An antibody Fv against a plant acyl carrier protein

The binder covers a largely helical, acidic face of acyl carrier protein from flowering plants (Mesangiospermae). A loop leads into a helix where exposed leucine and valine side chains lie among aspartates and glutamates. The complexes described here are computer models, and each outcome is a prediction drawn from them rather than a measurement.

Target sequence: MASLFTTSVTHLPSRLTSTQFTMAEPETLKIVQTTIAKQLSIDDDETTVAPATKFVDLGADSLDTVEILMALEEQFGVSIGESGAENISTVQDAADQIQKVKAADA

Starting design: VH: QVQLVQSGAEVKKPGSSVKVSCKASGGTFSRFATHWVRQAPGQGLEWMGGILLLLGTEDYNQRFKGRVTITADESTSTAYMELSSLRSEDTAVYYCARSGGIGRGSDLVAYWGQGTLVTVSS VL: DIVMTQTPLSLSVTPGQPASISCRSSQSFVYGNRESKFHWYLQKPGQSPQLLIYFVSNRYSGVPDRFSGSGSGTDFTLKISRVEAEDVGVYYCMQQRLNILTFGQGTKLEIK

Backbone model:
């Protein structure tokens, strides 16, 4: 039952971007935004924790960002490798990496 | 627990460079920040910079910008600090220190190496 | 640049008496509801620094309960309720702002 969900998700990012990454589903992005807001004790997660917002602009240092990634790994049951983590600077980046790793584990 | 073992004392001439190593045992090396802090004789603690391999970040005290290079090698769990264009004022004990947060917040600089005395003299 | 100013710079205390060390930051960094990344370290003679108090008021593992921290904004205090001989050393406050660490100039504690 649960494993049937995964392989038919084909909503990919625009081909006009130079990125080759899978863009996160809206549901994944929302969960990521909520998790980041909780980790950083931010009350208004959608206006402050926007997809394009950089972690540094939320007052997160490098270790705060590592804790956020660990919380996301726990939330989604995945592991973000070092190469994946190095490219993460915005909320959207984190969501996209989570989506990519979820698809690989499916 | 985490242990940090630094390379031995060095005597250097003005104008040269020194590279101090800091080998970590225990814990996950790439997920914690390694900081370098120095202490000149009779003086306080001065942060020089830090590195976190997981995110590929490096931060430097502006006073040392251009003279300090911090690197790390995950395969050996070793961080390095190189200070170039040495002056007599750079005579100090150089410490590595590593974060190891538990619970609230991630940047608890809790583990310190034994220190490395670098003496710069003619 | 953030400046951390400790007072006093030197303290001489009779064993069993209290001690208090103040640290003032020229600038605080607090985002949202998060606690200040403000910490205290002790460097005993001939030793590396050791973490004493983290996030203003939390005692690190193995630190006796006679040590307490308090403060907010730019003003922070370390108190020792009854000083013992093993408390001798230099106490440093430290503030983290993003990835930058700033130490106070230190307070030397001696026994009378």
């Amino acid at each position: 039952m649960a494993s049937l969900f995964t392989t038919s998700v084909t909503h990919l990012p625009s081909r006009l971007t130079s990125t080759q990454f899978t863009m996160a589903e809206p549901e994944t992005l929302k969960i990521v935004q909520t998790t980041i807001a909780k980790q950083l004790s931010i009350d208004d997660d959608e206006t402050t924790v926007a997809p394009a917002t950089k972690f540094v602009d939320l007052g997160a240092d490098s270790l705060d960002t590592v804790e956020i990634l660990m919380a996301l790994e726990e939330q989604f049951g995945v592991s973000i490798g070092e190469s994946g983590a190095e490219n993460i600077s915005t909320v959207q980046d984190a969501a996209d990496q989570i989506q990519k790793v979820k698809a690989a584990d499916a | 627990q985490v242990q940090l073992v630094q390379s031995g004392a060095e005597v250097k001439k003005p104008g040269s460079s020194v590279k101090v190593s800091c080998k970590a045992s225990g814990g996950t090396f790439s997920r914690f920040a390694t900081h370098w802090v120095r202490q000149a004789p009779g003086q306080g603690l001065e942060w020089m910079g830090g590195i976190l391999l997981l995110l590929g970040t490096e931060d430097y005290n502006q006073r040392f910008k251009g003279r300090v290079t911090i690197t790390a090698d995950e395969s050996t769990s070793t961080a390095y600090m190189e200070l170039s264009s040495l002056r007599s004022e750079d005579t100090a004990v150089y410490y590595c220190a590593r974060s190891g947060g538990i619970g609230r917040g991630s940047d608890l600089v809790a583990y310190w190496g034994q220190g490395t005395l670098v003496t710069v003299s003619s | 640049d953030i400046v951390m100013t400790q007072t006093p710079l030197s303290l001489s205390v009779t064993p069993g008496q209290p001690a208090s060390i103040s640290c003032r930051s020229s600038q605080s960094f607090v985002y949202g509801n998060r606690e200040s990344k403000f910490h205290w370290y002790l460097q005993k003679p001939g030793q590396s620094p050791q973490l004493l108090i983290y996030f203003v008021s939390n005692r690190y593992s193995g630190v006796p309960d006679r040590f307490s921290g308090s403060g907010s904004g730019t003003d922070f205090t370390l108190k020792i309720s009854r000083v013992e001989a093993e408390d001798v050393g230099v106490y440093y406050c430290m503030q983290q702002r993003l990835n930058i660490l700033t130490f106070g100039q230190g307070t030397k504690l001696e026994i009378k």

Binder residues are marked VH or VL and numbered sequentially along each chain. At the start, VH L52, L54 and L55 in CDR-H2 surround target V66, while VL R34 and K37 in CDR-L1 pair with target aspartates. Each variant is made from, and compared with, the working design, the best one so far.

VH T57N + VH G101N scores level with the starting design, which is retained. In CDR-H2, asparagine preserves the hydrogen bond from VH 57 to target S62, one small polar side chain replacing another. VH 101, in CDR-H3, makes no lasting contact in either form.

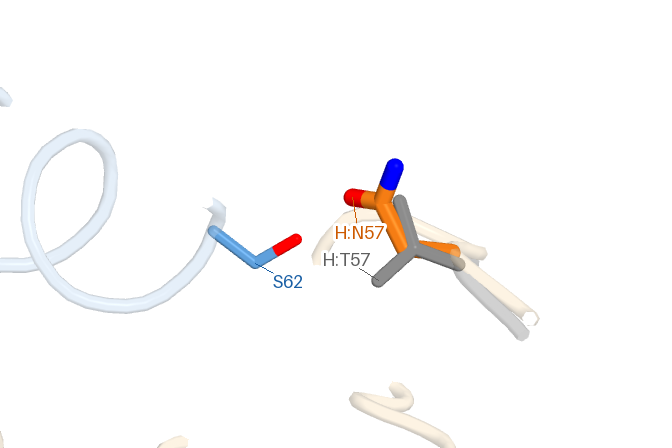
VH T57N beside target S62, with the old side chain gray, the new one orange and the target blue. Here and below, any dashes link polar atoms that lie close in one sampled model; a bond that most other predictions lack is treated as absent in the text.

VH T57I + VL R34L scores far below the working design. The variant cannot be placed reliably, so only the old contacts offer clues. Isoleucine lacks the hydroxyl that bonded to target S62, and leucine cannot reproduce the arginine's salt bridge to target D64 or its hydrogen bond to the G59 backbone. Either loss could matter.

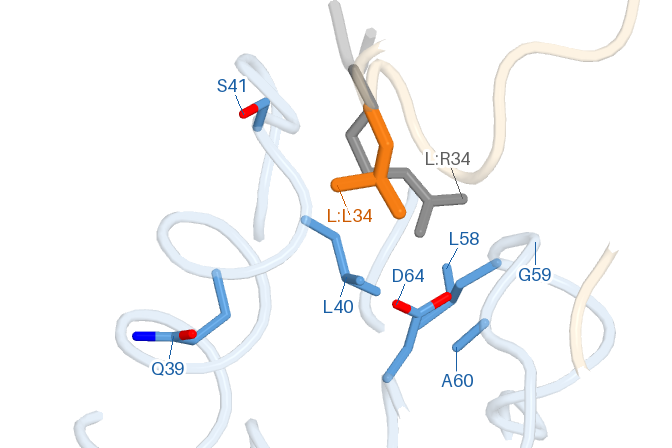
VL R34L, overlaid on the earlier pose, near target L40, G59 and D64.

VH I102F + VL N99D scores above the working design and replaces it. In CDR-H3, phenylalanine reaches target M70, a favorable partner for an aromatic ring, and the VH G103 backbone gains a hydrogen bond to target E67. In CDR-L3, aspartate keeps the hydrogen bonds to target S62, although it brings negative charge close to target D61. VL R34 loses its salt bridge. The new contacts may outweigh these costs, but neither edit can be credited alone.

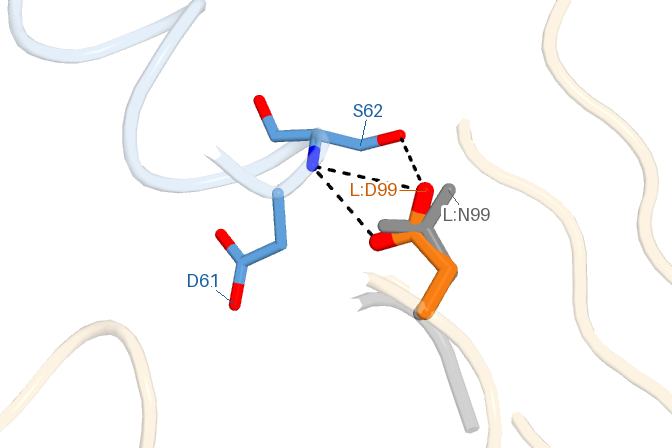
VL N99D beside target D61 and S62.

With VH G103A + VL F29I + VL K37E, the variant falls far below the working design, and its position is uncertain. VL F29 only grazed target G59, whereas VL K37 formed salt bridges with target D61 and D64. Glutamate would turn that attraction into repulsion, making the charge reversal the likeliest cause.

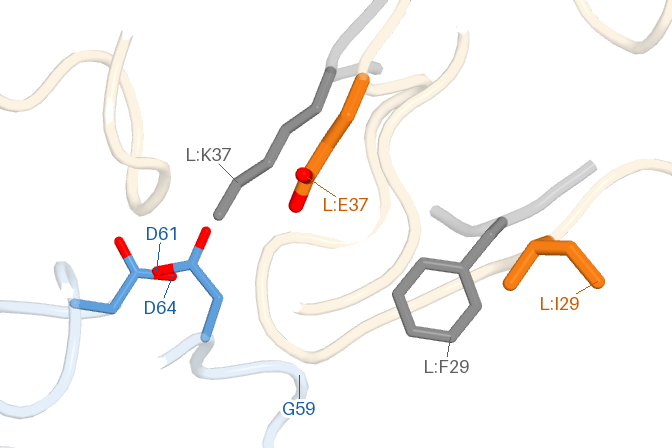
VL K37E and VL F29I, overlaid on the earlier pose, with target G59, D61 and D64.

VH G103A + VL Y31T scores below the working design. VH 103 loses its backbone hydrogen bond to target E67. The CDR-L1 tyrosine lay along target D57, L58 and G59 and bonded to the D57 backbone, but the shorter threonine reaches only G59. VL R34 regains its salt bridge while losing backbone hydrogen bonds to target L40 and L58. Thinner coverage of this region plausibly contributes to the decline.

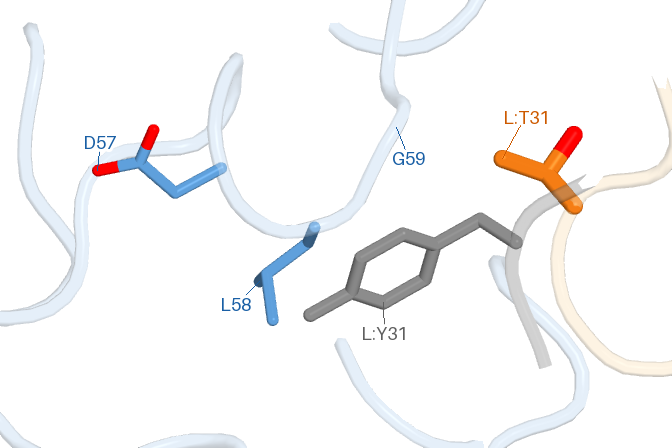
VL Y31T beside target D57, L58 and G59.

VH L52V + VL L98H + VL D99A comes in far below the working design, with no dependable model of the complex. Valine shortens a side chain that rested against target S62, L63 and V66. Histidine puts a polar ring where leucine met target G59, and alanine removes the group that hydrogen-bonded to S62. Together they probably loosen the fit around the start of the helix.

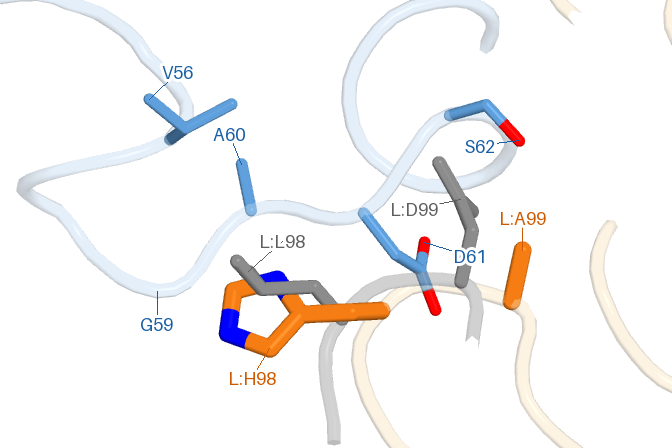
VL D99A and VL L98H near target G59, D61 and S62.

VH L52G + VH D107Y also scores far below the working design and has no clear placement. Tyrosine removes a CDR-H3 charge that sat near target D61 and D64, but adds considerable bulk. Glycine deletes the side chain covering target L63 and V66. That loss, or crowding by the ring, may overwhelm any electrostatic relief.

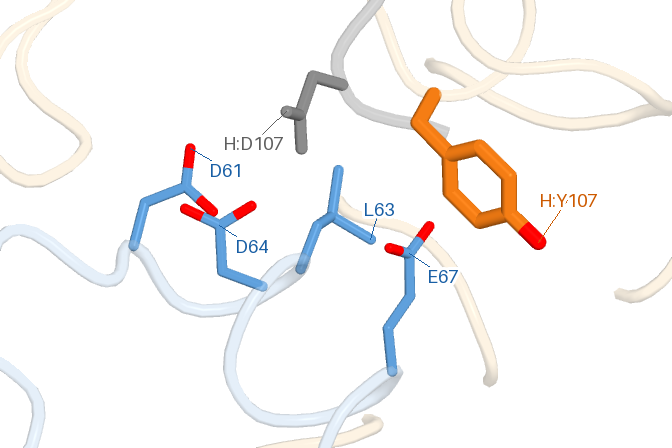
VH D107Y, overlaid on the earlier pose, with target D61, L63, D64 and E67.

VH F102I + VH D107I + VL G32Y scores above the working design, and all three edits are carried forward. VH I107 replaces a repelling charge with a nonpolar side chain lying against target L63 and E67. VL Y32 reaches target I42, T48 and L58, where glycine made no stable contact. Restoring VH I102 gives up target M70, and hydrogen bonds from VH G103 and VL Y31 disappear. Less repulsion and more buried surface seem to repay these losses, though their shares cannot be separated.

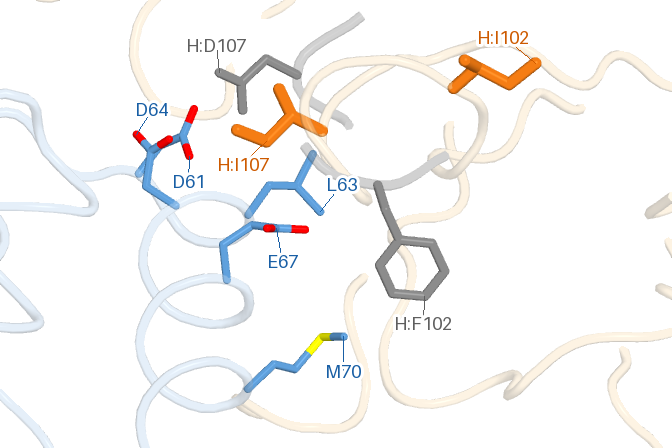
VH D107I and VH F102I with target D61, L63, D64, E67 and M70.

VL Y32G + VL D99N drops the variant far below the working design. Asparagine still hydrogen-bonds to target S62, but glycine abandons the patch of target I42, T48 and L58. VL Y31 recovers its bond to the target D57 backbone. The contacts point to the missing ring as the main cost, without excluding a role for the aspartate.

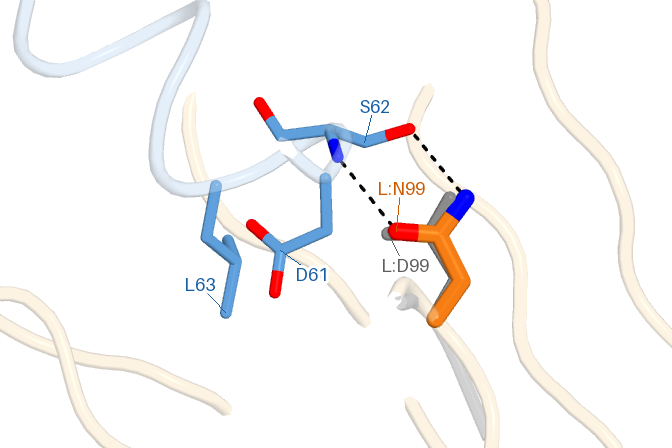
VL D99N beside target D61, S62 and L63.

VH T34I + VL Y31F scores about the same as the working design and is not kept. VH 34, in CDR-H1, has no regular contact before or after. Phenylalanine covers target L58 and G59 as tyrosine did, suggesting that the hydroxyl is dispensable here. VL N33 loses a hydrogen bond to the target S41 backbone, while VL L98 gains contact with target D61.

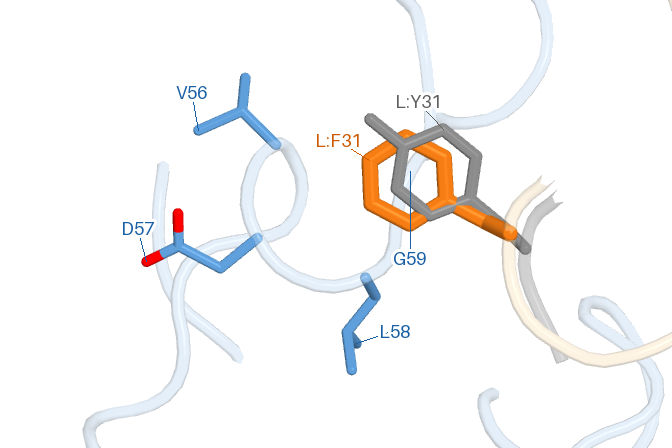
VL Y31F beside target V56, D57, L58 and G59.

VH T57N + VL Y31F + VL Q96K is on a par with the working design, which stays in place. The CDR-L3 lysine adds a salt bridge to target D61, and phenylalanine preserves the ring contacts. However, VH N57 now touches target S62 without a hydrogen bond, and the VL N33 bond is again lost. Gains and losses may cancel.

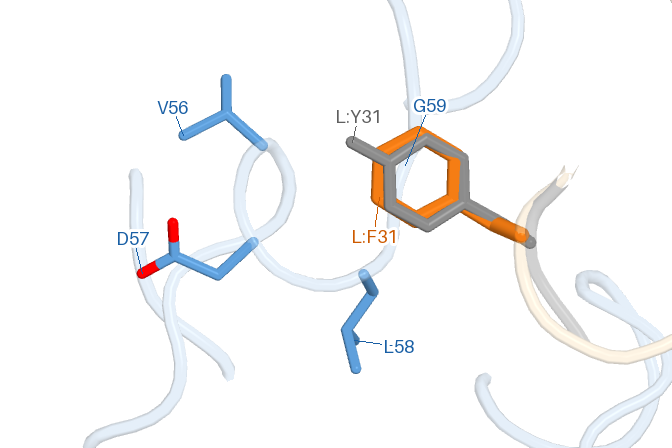
VL Y31F near target L58 and G59, with the old binder overlaid on the new pose.

VH L54H + VL R34F scores far below the working design, leaving the binding geometry unresolved. Histidine is more polar than the leucine that nestled against target V66, E82 and A85, and differently shaped. A phenylalanine side chain cannot donate arginine's hydrogen bonds to the backbone of target L40 and L58. Either mismatch could explain the result.

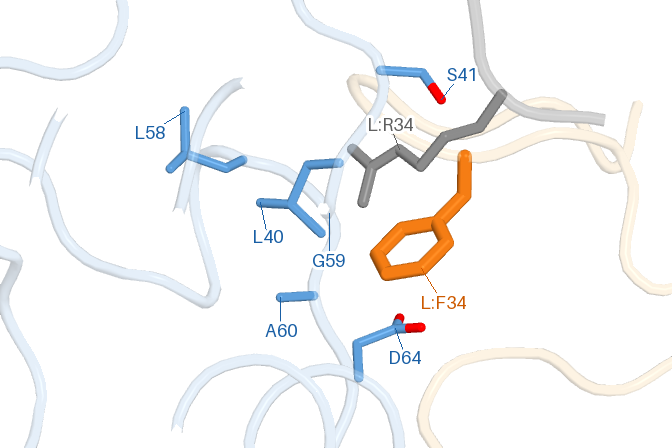
VL R34F, overlaid on the earlier pose, near target L40, L58, G59 and D64.

VH F32H + VL Q96K scores above the working design and takes its place. Lysine again bridges to target D61, where glutamine had no persistent contact, and the VL N33 bond again disappears. The CDR-H1 histidine merely brushes target L63. The salt bridge is the clearest gain, but the same lysine appeared in a level variant, so its companion edits probably matter.

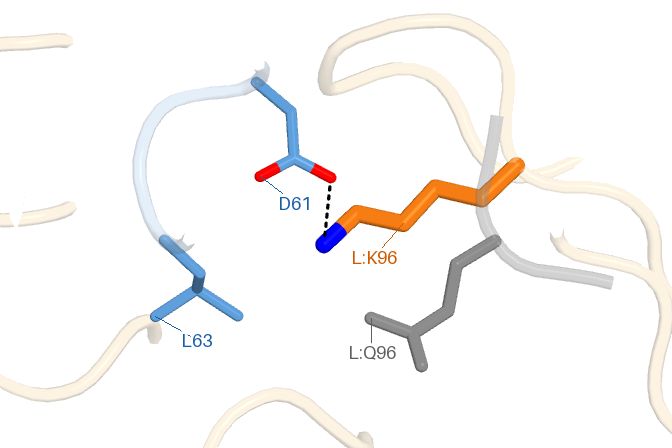
VL Q96K beside target D61 and L63.

With VH L55S + VL Y31N, the variant lands far below the working design and cannot be positioned with confidence. The leucine covered target S62, T65 and V66, and the tyrosine covered target L58 and G59. Smaller polar side chains would presumably bury less of both patches.

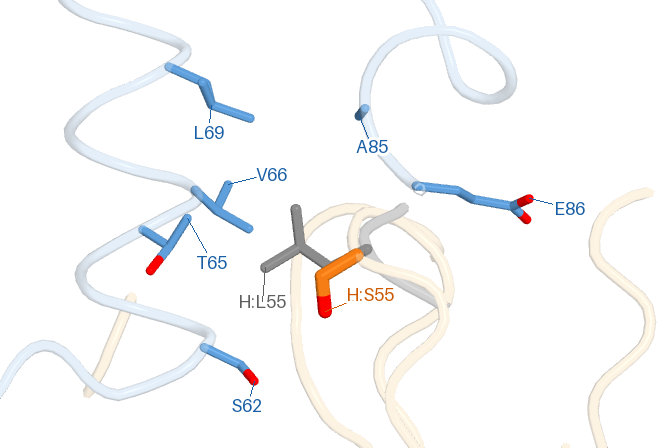
VH L55S, overlaid on the earlier pose, near target S62, T65 and V66.

VL Y32V + VL D99N scores far below the working design, with no trustworthy placement. Valine is nonpolar but may be too short to span target I42, T48 and L58. Both variants that remove this tyrosine also carry VL D99N, however, so the two effects remain entangled.

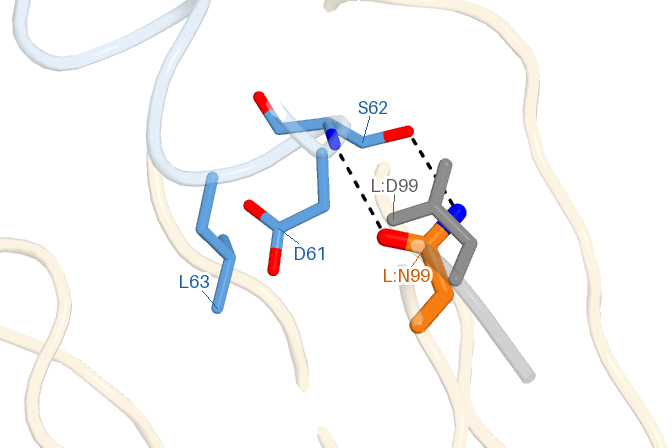
VL D99N with target D61, S62 and L63.

The best design overall carries VH F32H + VH D107I + VL G32Y + VL Q96K + VL N99D. It scores far above the start in predicted binding, and its interface is modeled with moderate confidence.

Final design: VH: QVQLVQSGAEVKKPGSSVKVSCKASGGTFSRHATHWVRQAPGQGLEWMGGILLLLGTEDYNQRFKGRVTITADESTSTAYMELSSLRSEDTAVYYCARSGGIGRGSILVAYWGQGTLVTVSS VL: DIVMTQTPLSLSVTPGQPASISCRSSQSFVYYNRESKFHWYLQKPGQSPQLLIYFVSNRYSGVPDRFSGSGSGTDFTLKISRVEAEDVGVYYCMQKRLDILTFGQGTKLEIK

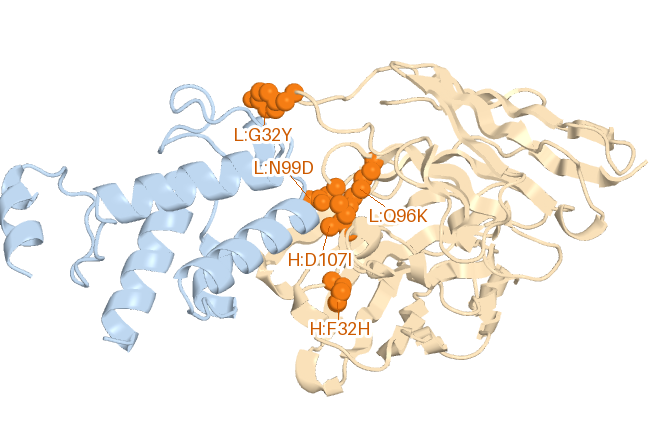
The final complex, with the target pale blue, the binder pale orange and side chains that differ from the start as orange spheres.

The predictions favor nonpolar cover for target L63 and V66, supplied by leucines at VH 52, 54 and 55 and isoleucine at VH 107. Around target L58 they favor aromatic rings: tyrosine at VL 32, and tyrosine or phenylalanine at VL 31. Lysines at VL 37 and 96 complement the target's aspartates, arginine at VL 34 bonds to its backbone, and small polar residues at VH 57 and VL 99 engage target S62.

Because the edits come in groups, these preferences are inferences. They argue against shrinking the leucines or rings, replacing VL R34 with a nonpolar residue, or placing an acid at VL 37 or VH 107. Negative charge is not excluded everywhere: the favored design keeps VL D99 beside target D61, where it hydrogen-bonds to target S62.